# Nanobody design against a bacterial nuclear transport factor 2 family protein

The target was a bacterial nuclear transport factor 2 family protein: MSDPRFNEVAAVLQEYFDGLCHSDTQRLRRVLHPQAVYACATAEPAVILRMEEYFPIVDQRPSPASRGETVQERILSIEFAGPVTALAKVECAILPRHFTDLLTLIRVDGRWQIIAKVFHYELAP

The starting nanobody, numbered sequentially like the target, was: EVQLVESGGGLVQTGDSLRLSCAASGSNLTGGIFAWFRQAPGKQRELVARVLASGSTRYADFAKVRFTISRDTAKQTVYLQMSSLRPEDTAVYYCAVYYDFDSYWGQGTQVTVSS

The predicted pose of the binder on its target:
């Protein structure tokens, strides 16, 4: 079944992956809502950040692309709750960490944006 | 390897002021989020204050009036100025930074406020 919402969300997720791969906060700002939440409890203490706290960290980090890392990104699922709400499960890597992201998205003013970036990571064996 | 070293703790009297310092080394942490936490005996560790790379700050309710967090980016040092100290401020104070998916912690510095 062809669903234009699926293609629209997938395009947002690709921009998100590109932003992470290049540590490019201009790209990330286009797909992350300004009030989005960043949360990770993989290590203690759990880290919960607003975007103004998250983006400077990305700006200072050497990008996966600059380190020559092979792109390892996958969209595992996109689920919808009505016409303007989605949940995406994706994988990506910033070595040595392999991430599973649970991304909640909303559509506001004709744009899909990530409103919650909640993730877990594992170190490669 | 990131290392954080706190200093400036000690024994003081109610009403005194004290300035804690935390020096960070081992990496460029300019974009990191620095924070002070404290842990009193038998209690859970709690946030006191945090400061962003931008200089923007956030405080726990108990700290808003009496404590000031600041950072010196060139020295990679964060400070906690504590005023009007009370016995309930007695705790081990920990410096922390979040950077690149990890949190790093100092060894802690004891602050004891006597009556």
């Amino acid at each position: 079944m062809s669903d234009p919402r699926f293609n629209e969300v997938a395009a947002v997720l690709q921009e998100y992956f590109d932003g992470l791969c290049h540590s490019d906060t201009q790209r990330l700002r286009r797909v992350l809502h300004p009030q989005a939440v960043y949360a990770c409890a993989t290590a203690e203490p759990a880290v919960i950040l607003r975007m103004e706290e998250y983006f400077p960290i990305v700006d200072q980090r050497p990008s996966p692309a600059s380190r020559g890392e092979t792109v390892q990104e996958r969209i595992l699922s996109i689920e919808f709750a009505g016409p303007v709400t989605a949940l995406a499960k994706v994988e990506c890597a910033i070595l040595p960490r392999h991430f599973t992201d649970l991304l909640t998205l909303i559509r506001v003013d004709g744009r899909w944006q990530i409103i919650a970036k909640v993730f877990h990571y594992e170190l490669a064996p | 390897e990131v290392q954080l070293v706190e200093s400036g703790g000690g024994l003081v009297q109610t009403g005194d002021s004290l300035r804690l310092s935390c020096a960070a080394s081992g990496s460029n942490l300019t974009g990191g989020i620095f924070a002070w936490f404290r842990q009193a005996p038998g209690k859970q560790r709690e946030l006191v204050a945090r400061v962003l790379a931008s200089g923007s700050t956030r405080y726990a309710d108990f700290a808003k009036v009496r404590f000031t967090i600041s950072r010196d980016t060139a020295k990679q040092t964060v400070y906690l100025q504590m005023s009007s100290l009370r016995p309930e401020d007695t705790a081990v104070y920990y410096c922390a930074v979040y950077y690149d998916f990890d949190s790093y912690w100092g060894q802690g510095t004891q602050v004891t406020v006597s009556s």

All structures and binding effects described here were predicted by computation, and none was measured.

## Tyrosine 98 to methionine and aspartate 100 to tryptophan

Replacing tyrosine 98 with methionine and aspartate 100 with tryptophan, both in CDR3, gave a large predicted loss. Tyr98 had hydrogen-bonded to target Tyr38 and lain against Tyr38, Val47, Leu49 and Ile57, while Asp100 only grazed the target. The variant could not be placed reliably, and neither replacement could be blamed alone.

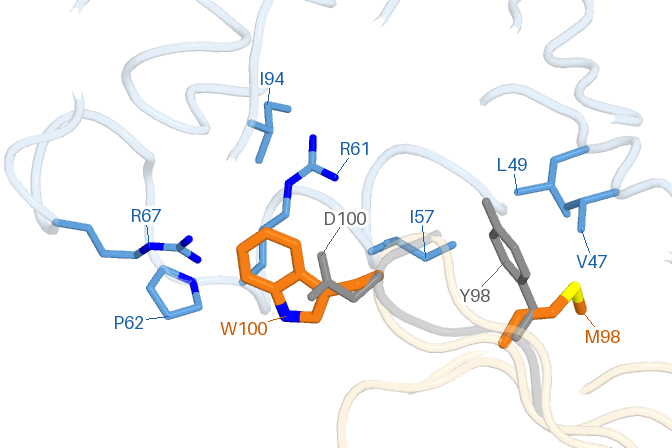
Binder Met98 and Trp100 near target Val47, Leu49, Ile57 and Arg61, with old side chains gray, new ones orange and target residues blue. These views use one predicted model apiece and draw its polar contacts as dashes; the text goes by what most predictions agree on, which may be fewer bonds.

## Arginine 58 to serine and aspartate 100 to phenylalanine

Arginine 58 to serine in CDR2, together with aspartate 100 to phenylalanine, was predicted to bind much worse. Arg58 had formed a salt bridge with target Glu53, though it also sat against the like-charged target Arg50. No dependable complex emerged, leaving it unclear whether the missing bridge or the added ring mattered more.

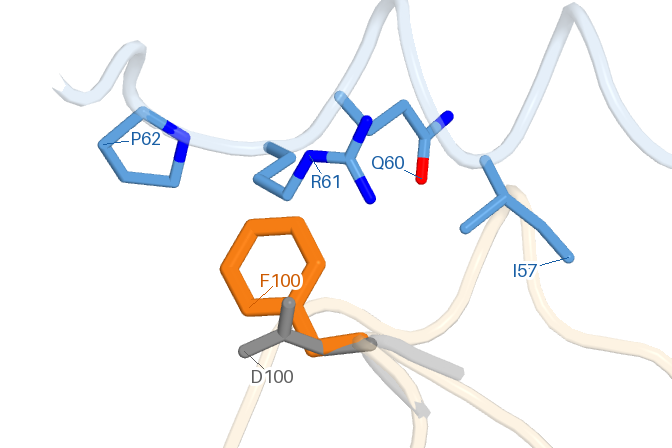
Aspartate 100 to phenylalanine, with target Ile57, Gln60 and Arg61.

## Threonine 30 to serine

Threonine 30 to serine, in CDR1, was predicted to be harmless. Thr30 had rested on target Gln60, which serine, a methyl group smaller, hardly reached. That contact apparently contributed little, and the parent sequence kept threonine.

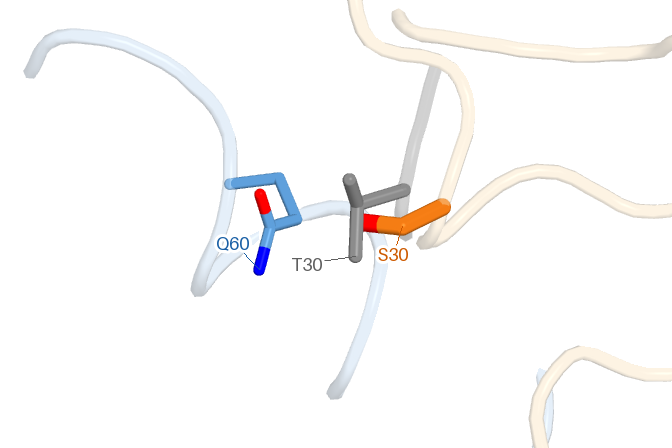
Threonine 30 to serine, with target Gln60.

## Arginine 50 to alanine and phenylalanine 101 to tyrosine

Combining arginine 50 to alanine with phenylalanine 101 to tyrosine made a poorer predicted binder. Binder Arg50, in CDR2, had paired with target Glu53, and Phe101, in CDR3, had nestled among target Arg61, Ile94, Arg97, Phe99 and Phe119. The new binding position was uncertain. Either removing the charge or bringing a hydroxyl into a partly oily site could have been responsible.

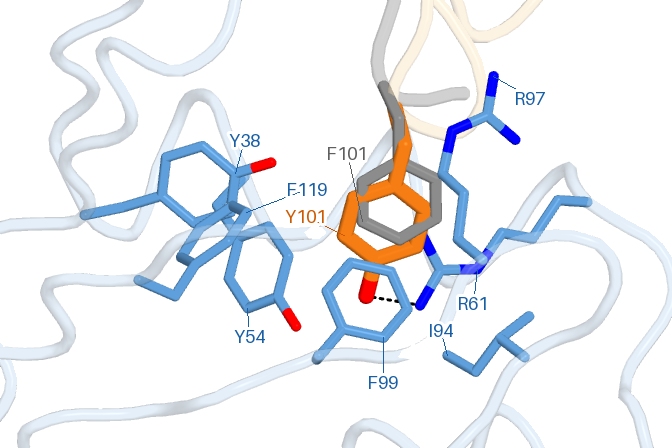
Phenylalanine 101 to tyrosine, with target Arg61, Ile94, Arg97, Phe99 and Phe119.

## Tyrosine 98 to serine

Tyrosine 98 to serine was computed to be unfavorable, and the complex could not be modelled with confidence. Serine retained a hydroxyl, but it was probably too short to reach target Tyr38 or to cover Val47, Leu49 and Ile57 as the ring had.

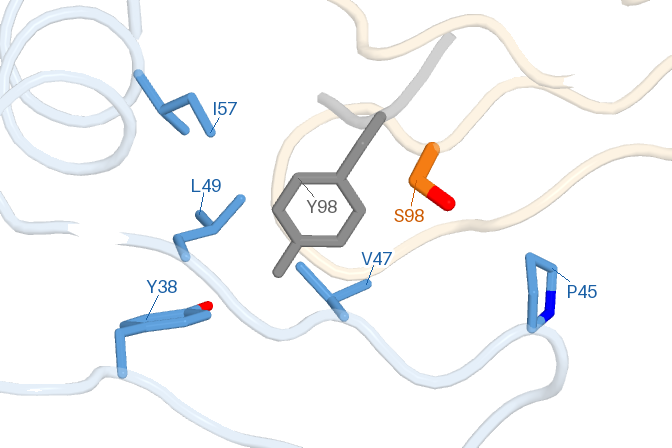
Tyrosine 98 to serine, with target Tyr38, Val47, Leu49 and Ile57.

## Tyrosine 99 to phenylalanine

Changing tyrosine 99 to phenylalanine in CDR3 left predicted binding about the same. A hydrogen bond to the backbone of target Gln60 gave way to packing against Ile57 and Gln60, seemingly an even trade. The replacement was not kept.

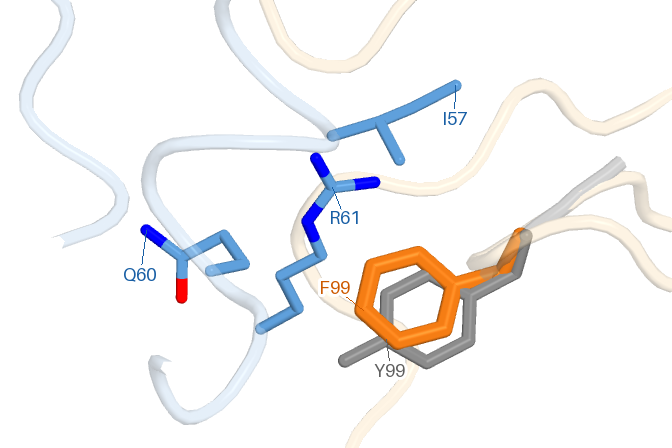
Tyrosine 99 to phenylalanine, with target Ile57 and Gln60.

## Isoleucine 33 to lysine

Isoleucine 33 to lysine, in CDR1, was predicted to be very harmful. Ile33 had sat against target Leu49, Glu53 and Ile57, and with lysine no reliable arrangement was found. Despite the nearby glutamate, holding a charge against two hydrophobic side chains was probably costly.

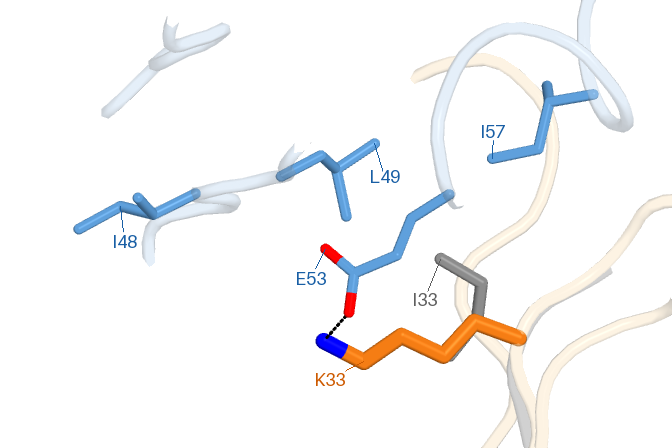
Isoleucine 33 to lysine, with target Leu49, Glu53 and Ile57.

## Aspartate 102 to tyrosine

Aspartate 102 to tyrosine, in CDR3, made no appreciable difference to predicted binding. Aspartate had formed a salt bridge with target Arg97, whereas tyrosine hydrogen-bonded to that arginine and lay against it. Either chemistry seemed acceptable, and the parent sequence stayed as it was.

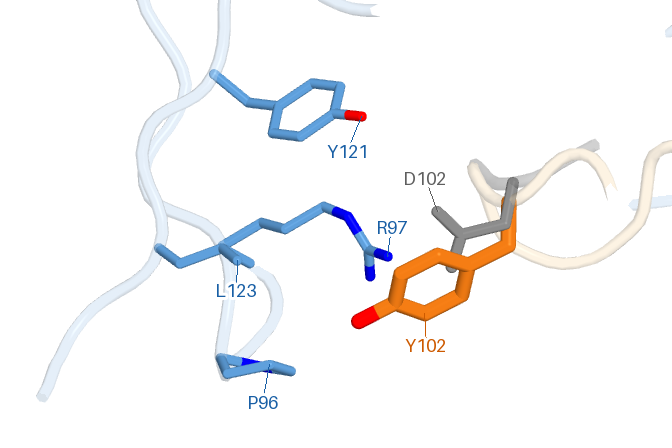
Aspartate 102 to tyrosine, with target Arg97 and Tyr121.

## Leucine 52 to threonine

Leucine 52 to threonine, in CDR2, was predicted to bind better. Leucine had touched target Glu52 and Glu53, while threonine touched only Glu53, and binder Thr30 gained a hydrogen bond to target Gln60. A small polar residue may have suited this acidic stretch of helix better than an oily one. This variant became the parent sequence.

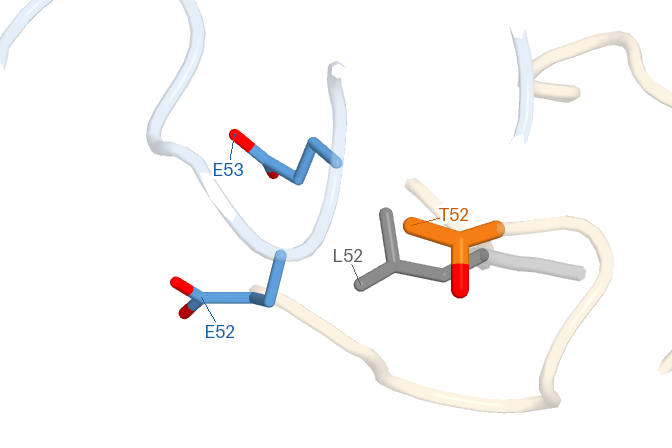
Leucine 52 to threonine, with target Glu52 and Glu53.

## Isoleucine 33 to threonine

Isoleucine 33 to threonine produced a predicted loss and no trustworthy complex. Threonine is branched like isoleucine but smaller and more polar. In this parent sequence, the binder may have depended on isoleucine to cover target Leu49 and Ile57.

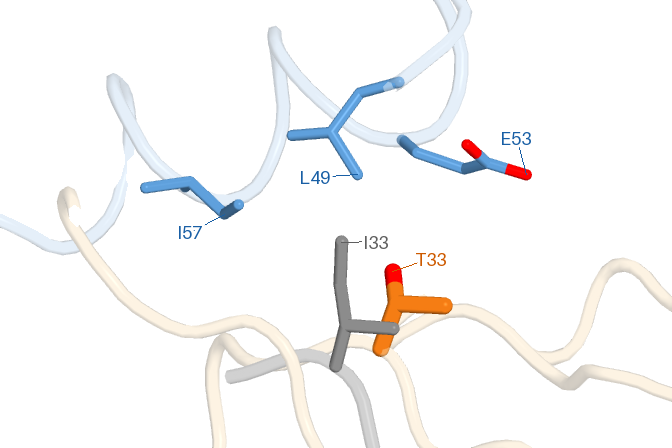
Isoleucine 33 to threonine, with target Leu49, Glu53 and Ile57.

## Glycine 31 to tryptophan

With glycine 31 changed to tryptophan in CDR1, the nanobody was predicted to bind worse. Glycine had only skimmed target Pro56, Ile57 and Gln60. Tryptophan packed against Pro56 and Gln60, with a backbone hydrogen bond to the latter, and binder Phe37 reached target Pro45. However, binder Thr30 lost its bond to Gln60 and Ile33 left target Glu53, suggesting that the ring fitted at its neighbors' expense.

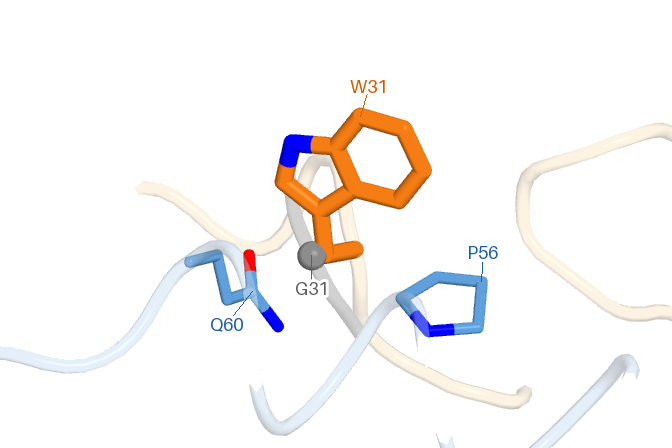
Glycine 31 to tryptophan, with target Pro56 and Gln60.

## Tyrosine 98 to tryptophan

Tyrosine 98 to tryptophan was computed to be strongly unfavorable, with no convincing placement on the target. The larger ring lacked the hydroxyl that had bonded to target Tyr38, and it may have been too bulky for the space beside Val47, Leu49 and Ile57.

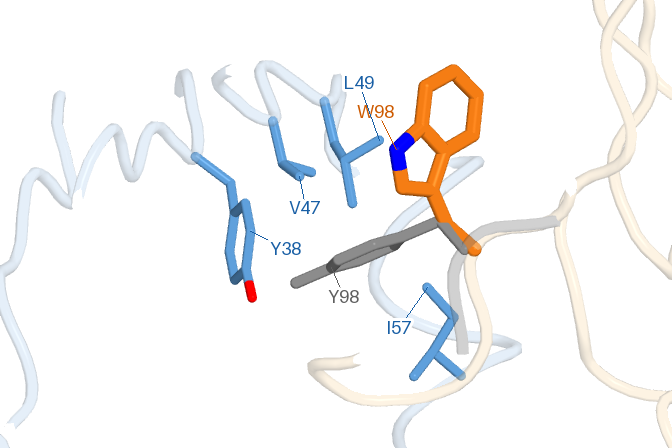
Tyrosine 98 to tryptophan, with target Tyr38, Val47, Leu49 and Ile57.

## Tyrosine 99 to leucine

Tyrosine 99 to leucine was neutral for predicted binding and was not adopted. In this parent sequence, tyrosine only brushed target Gln60, and leucine similarly brushed Ile57 and Gln60. Binder Thr30 lost its hydrogen bond to Gln60, so that bond did not appear essential.

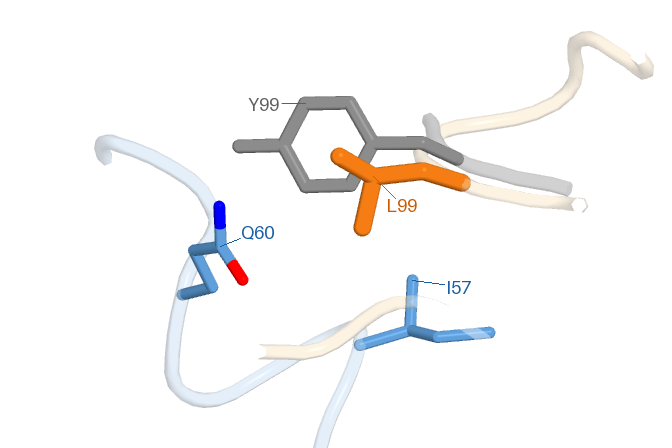
Tyrosine 99 to leucine, with target Ile57 and Gln60.

## Serine 54 to leucine

Serine 54 to leucine, in CDR2, brought neither a predicted gain nor a loss. Serine had made no consistent contact, while leucine reached target Pro56. The extra hydrophobic contact was apparently worth little, and serine stayed.

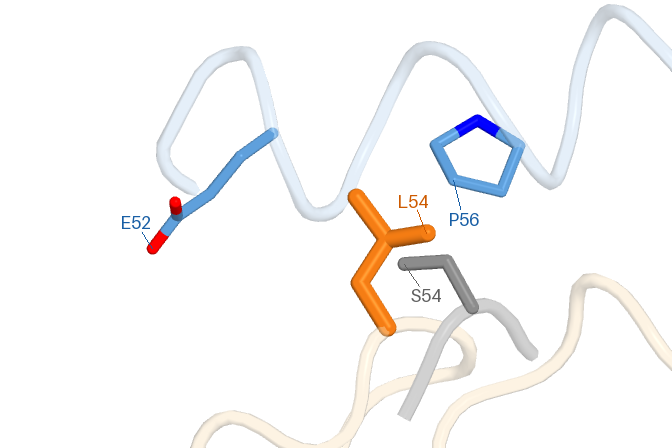
Serine 54 to leucine, with target Glu52 and Pro56.

## Tyrosine 98 to glycine

Tyrosine 98 to glycine yielded a poorer predicted binder whose position remained unresolved. Glycine offered no side chain to replace the bond to target Tyr38 or the packing against Val47, Leu49 and Ile57, and it may also have loosened CDR3.

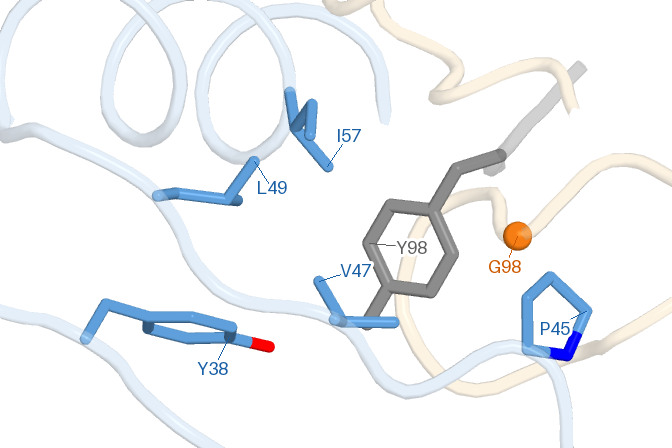
Tyrosine 98 to glycine, with target Tyr38, Val47, Leu49 and Ile57.

## Tyrosine 98 to asparagine

Tyrosine 98 to asparagine was predicted to be helpful. Asparagine gave up target Tyr38, Leu49 and Ile57, instead hydrogen-bonding to the backbone of Pro45 and packing against Pro45 and Val47.

The whole nanobody shifted. Binder Ile33, Ala35 and Phe37 gained contacts with target Val47, Pro45 and Glu44, respectively. Binder Ile33 and Arg50 lost their contacts with target Glu53, and the bond from binder Thr30 to target Gln60 broke. The amide may have had the length and polarity to anchor this new arrangement, which the other residues tried here lacked. The variant became the parent sequence.

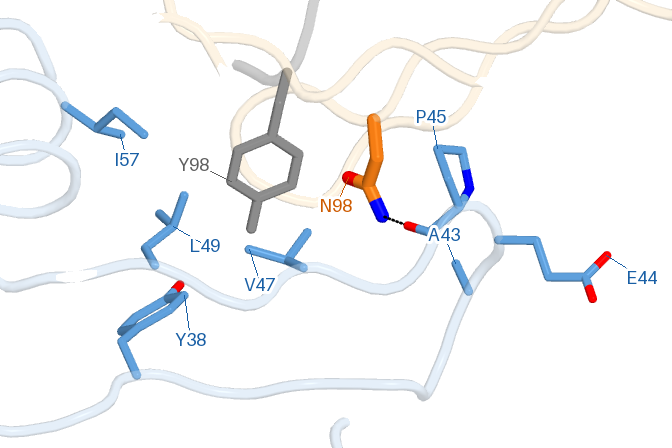
Tyrosine 98 to asparagine, with target Tyr38, Glu44, Pro45 and Val47.

## Glycine 31 to tryptophan, with Asn98 present

In this step, glycine 31 to tryptophan gave a predicted gain. Glycine had scarcely met target Ile57, whereas tryptophan lay across Glu53, Pro56 and Ile57 without disrupting other contacts. The shift had probably made room for the ring on this helix, which would explain why the same replacement had earlier been a predicted loss. Trp31 joined the parent sequence.

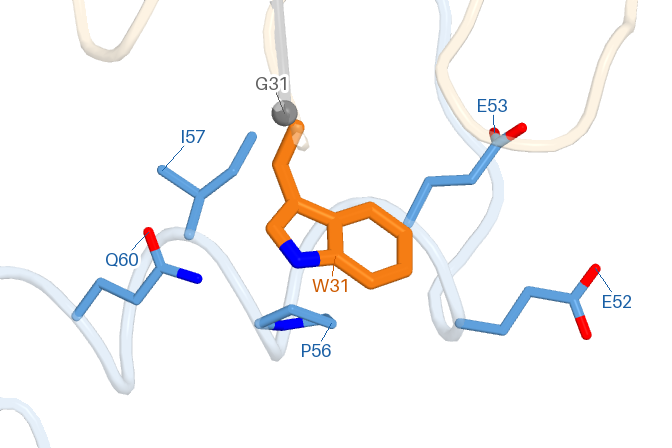
Glycine 31 to tryptophan, with target Glu53, Pro56 and Ile57.

## Asparagine 28 to lysine and isoleucine 33 to arginine

Asparagine 28 to lysine and isoleucine 33 to arginine, both in CDR1, were together predicted to bind far worse. Asn28 had only a glancing contact with target Gln60, while Ile33 now rested on Pro45, Val47 and Leu49. No reliable complex was obtained. A charge on that nonpolar patch was a plausible cause, echoing lysine 33, but arginine was not tested alone.

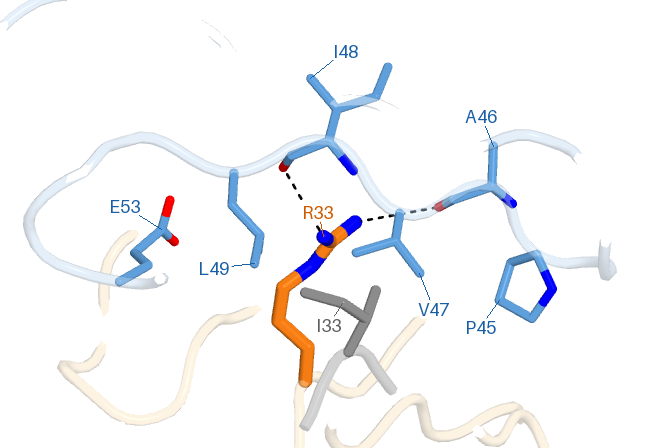
Isoleucine 33 to arginine, with target Pro45, Val47 and Leu49.

## Isoleucine 33 to threonine and arginine 58 to tyrosine

Isoleucine 33 to threonine, paired with arginine 58 to tyrosine, was computed to be favorable, and both were kept. Thr33 only lightly touched target Pro45, Ala46, Val47 and Leu49, and neither residue at binder position 58 made steady contact. Binder Thr52 gained packing against target Leu49, while binder Ser54 traded a hydrogen bond to target Arg50 for a backbone hydrogen bond to Glu53.

The smaller residue, unfavorable in the predictions before the shift, may now have let CDR2 settle closer. Neither replacement could be credited alone.

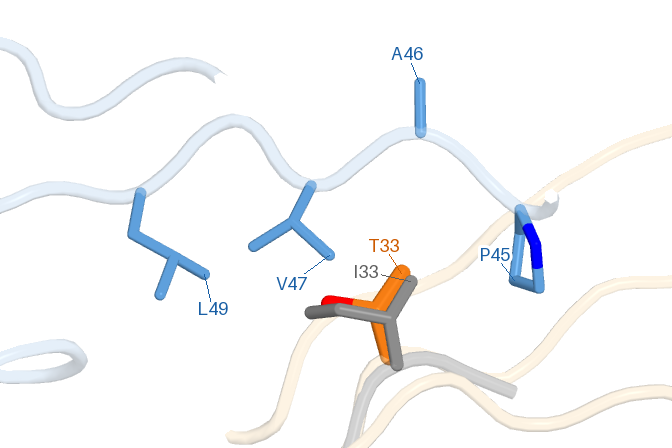
Isoleucine 33 to threonine, with target Pro45, Ala46, Val47 and Leu49.

## The best design

The best design carried Trp31, Thr33, Thr52, Tyr58 and Asn98. It was predicted to bind far better than the starting nanobody, with a confidently modelled interface.

Its sequence was: EVQLVESGGGLVQTGDSLRLSCAASGSNLTWGTFAWFRQAPGKQRELVARVTASGSTYYADFAKVRFTISRDTAKQTVYLQMSSLRPEDTAVYYCAVNYDFDSYWGQGTQVTVSS

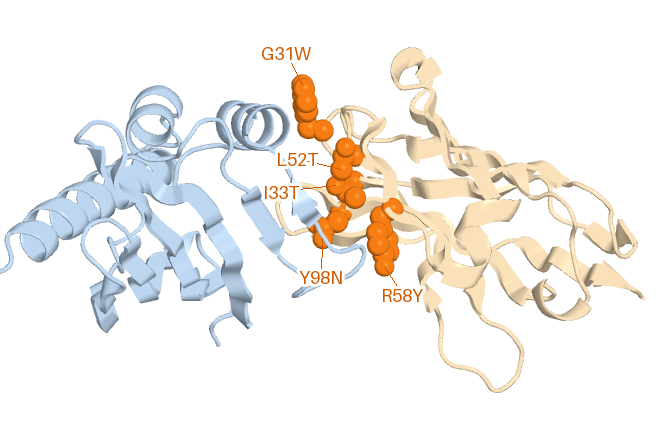
The whole final complex, with the target pale blue, the binder pale orange and side chains that differ from the start as orange spheres.

## What the predictions favored against this target

At the target's Glu44 and Pro45 loop, the predictions favored a compact amide at binder position 98, bonding to the Pro45 backbone. Binder Ala35, Phe37 and Trp105 packed around this loop, Arg45 formed a salt bridge with Glu44, and Ser103 bonded to its backbone.

On the target helix bearing Glu53, Pro56 and Ile57, they favored a broad aromatic ring at binder position 31, but only once Asn98 was present. Small hydroxyl-bearing residues at binder positions 52 and 54 hydrogen-bonded to Glu53.

CDR3 carried the rest. Phe101 lay among target Arg97, Phe99, Phe119 and Tyr121, while Asp100 and Asp102 paired with target Arg61 and Arg97, respectively. Tyr99 contacted target Ile57 and Gln60. Positions 99 and 102 had tolerated other side chains before the shift.

The predictions argued against a long, positively charged residue at binder position 33, and against tryptophan, serine or glycine at 98. Aromatic residues at 100 and tyrosine at 101 appeared only in unfavorable pairs, so the case against them was weaker. The preferred size at positions 31 and 33 appeared to depend on the rest of the binder and how it sat on the target.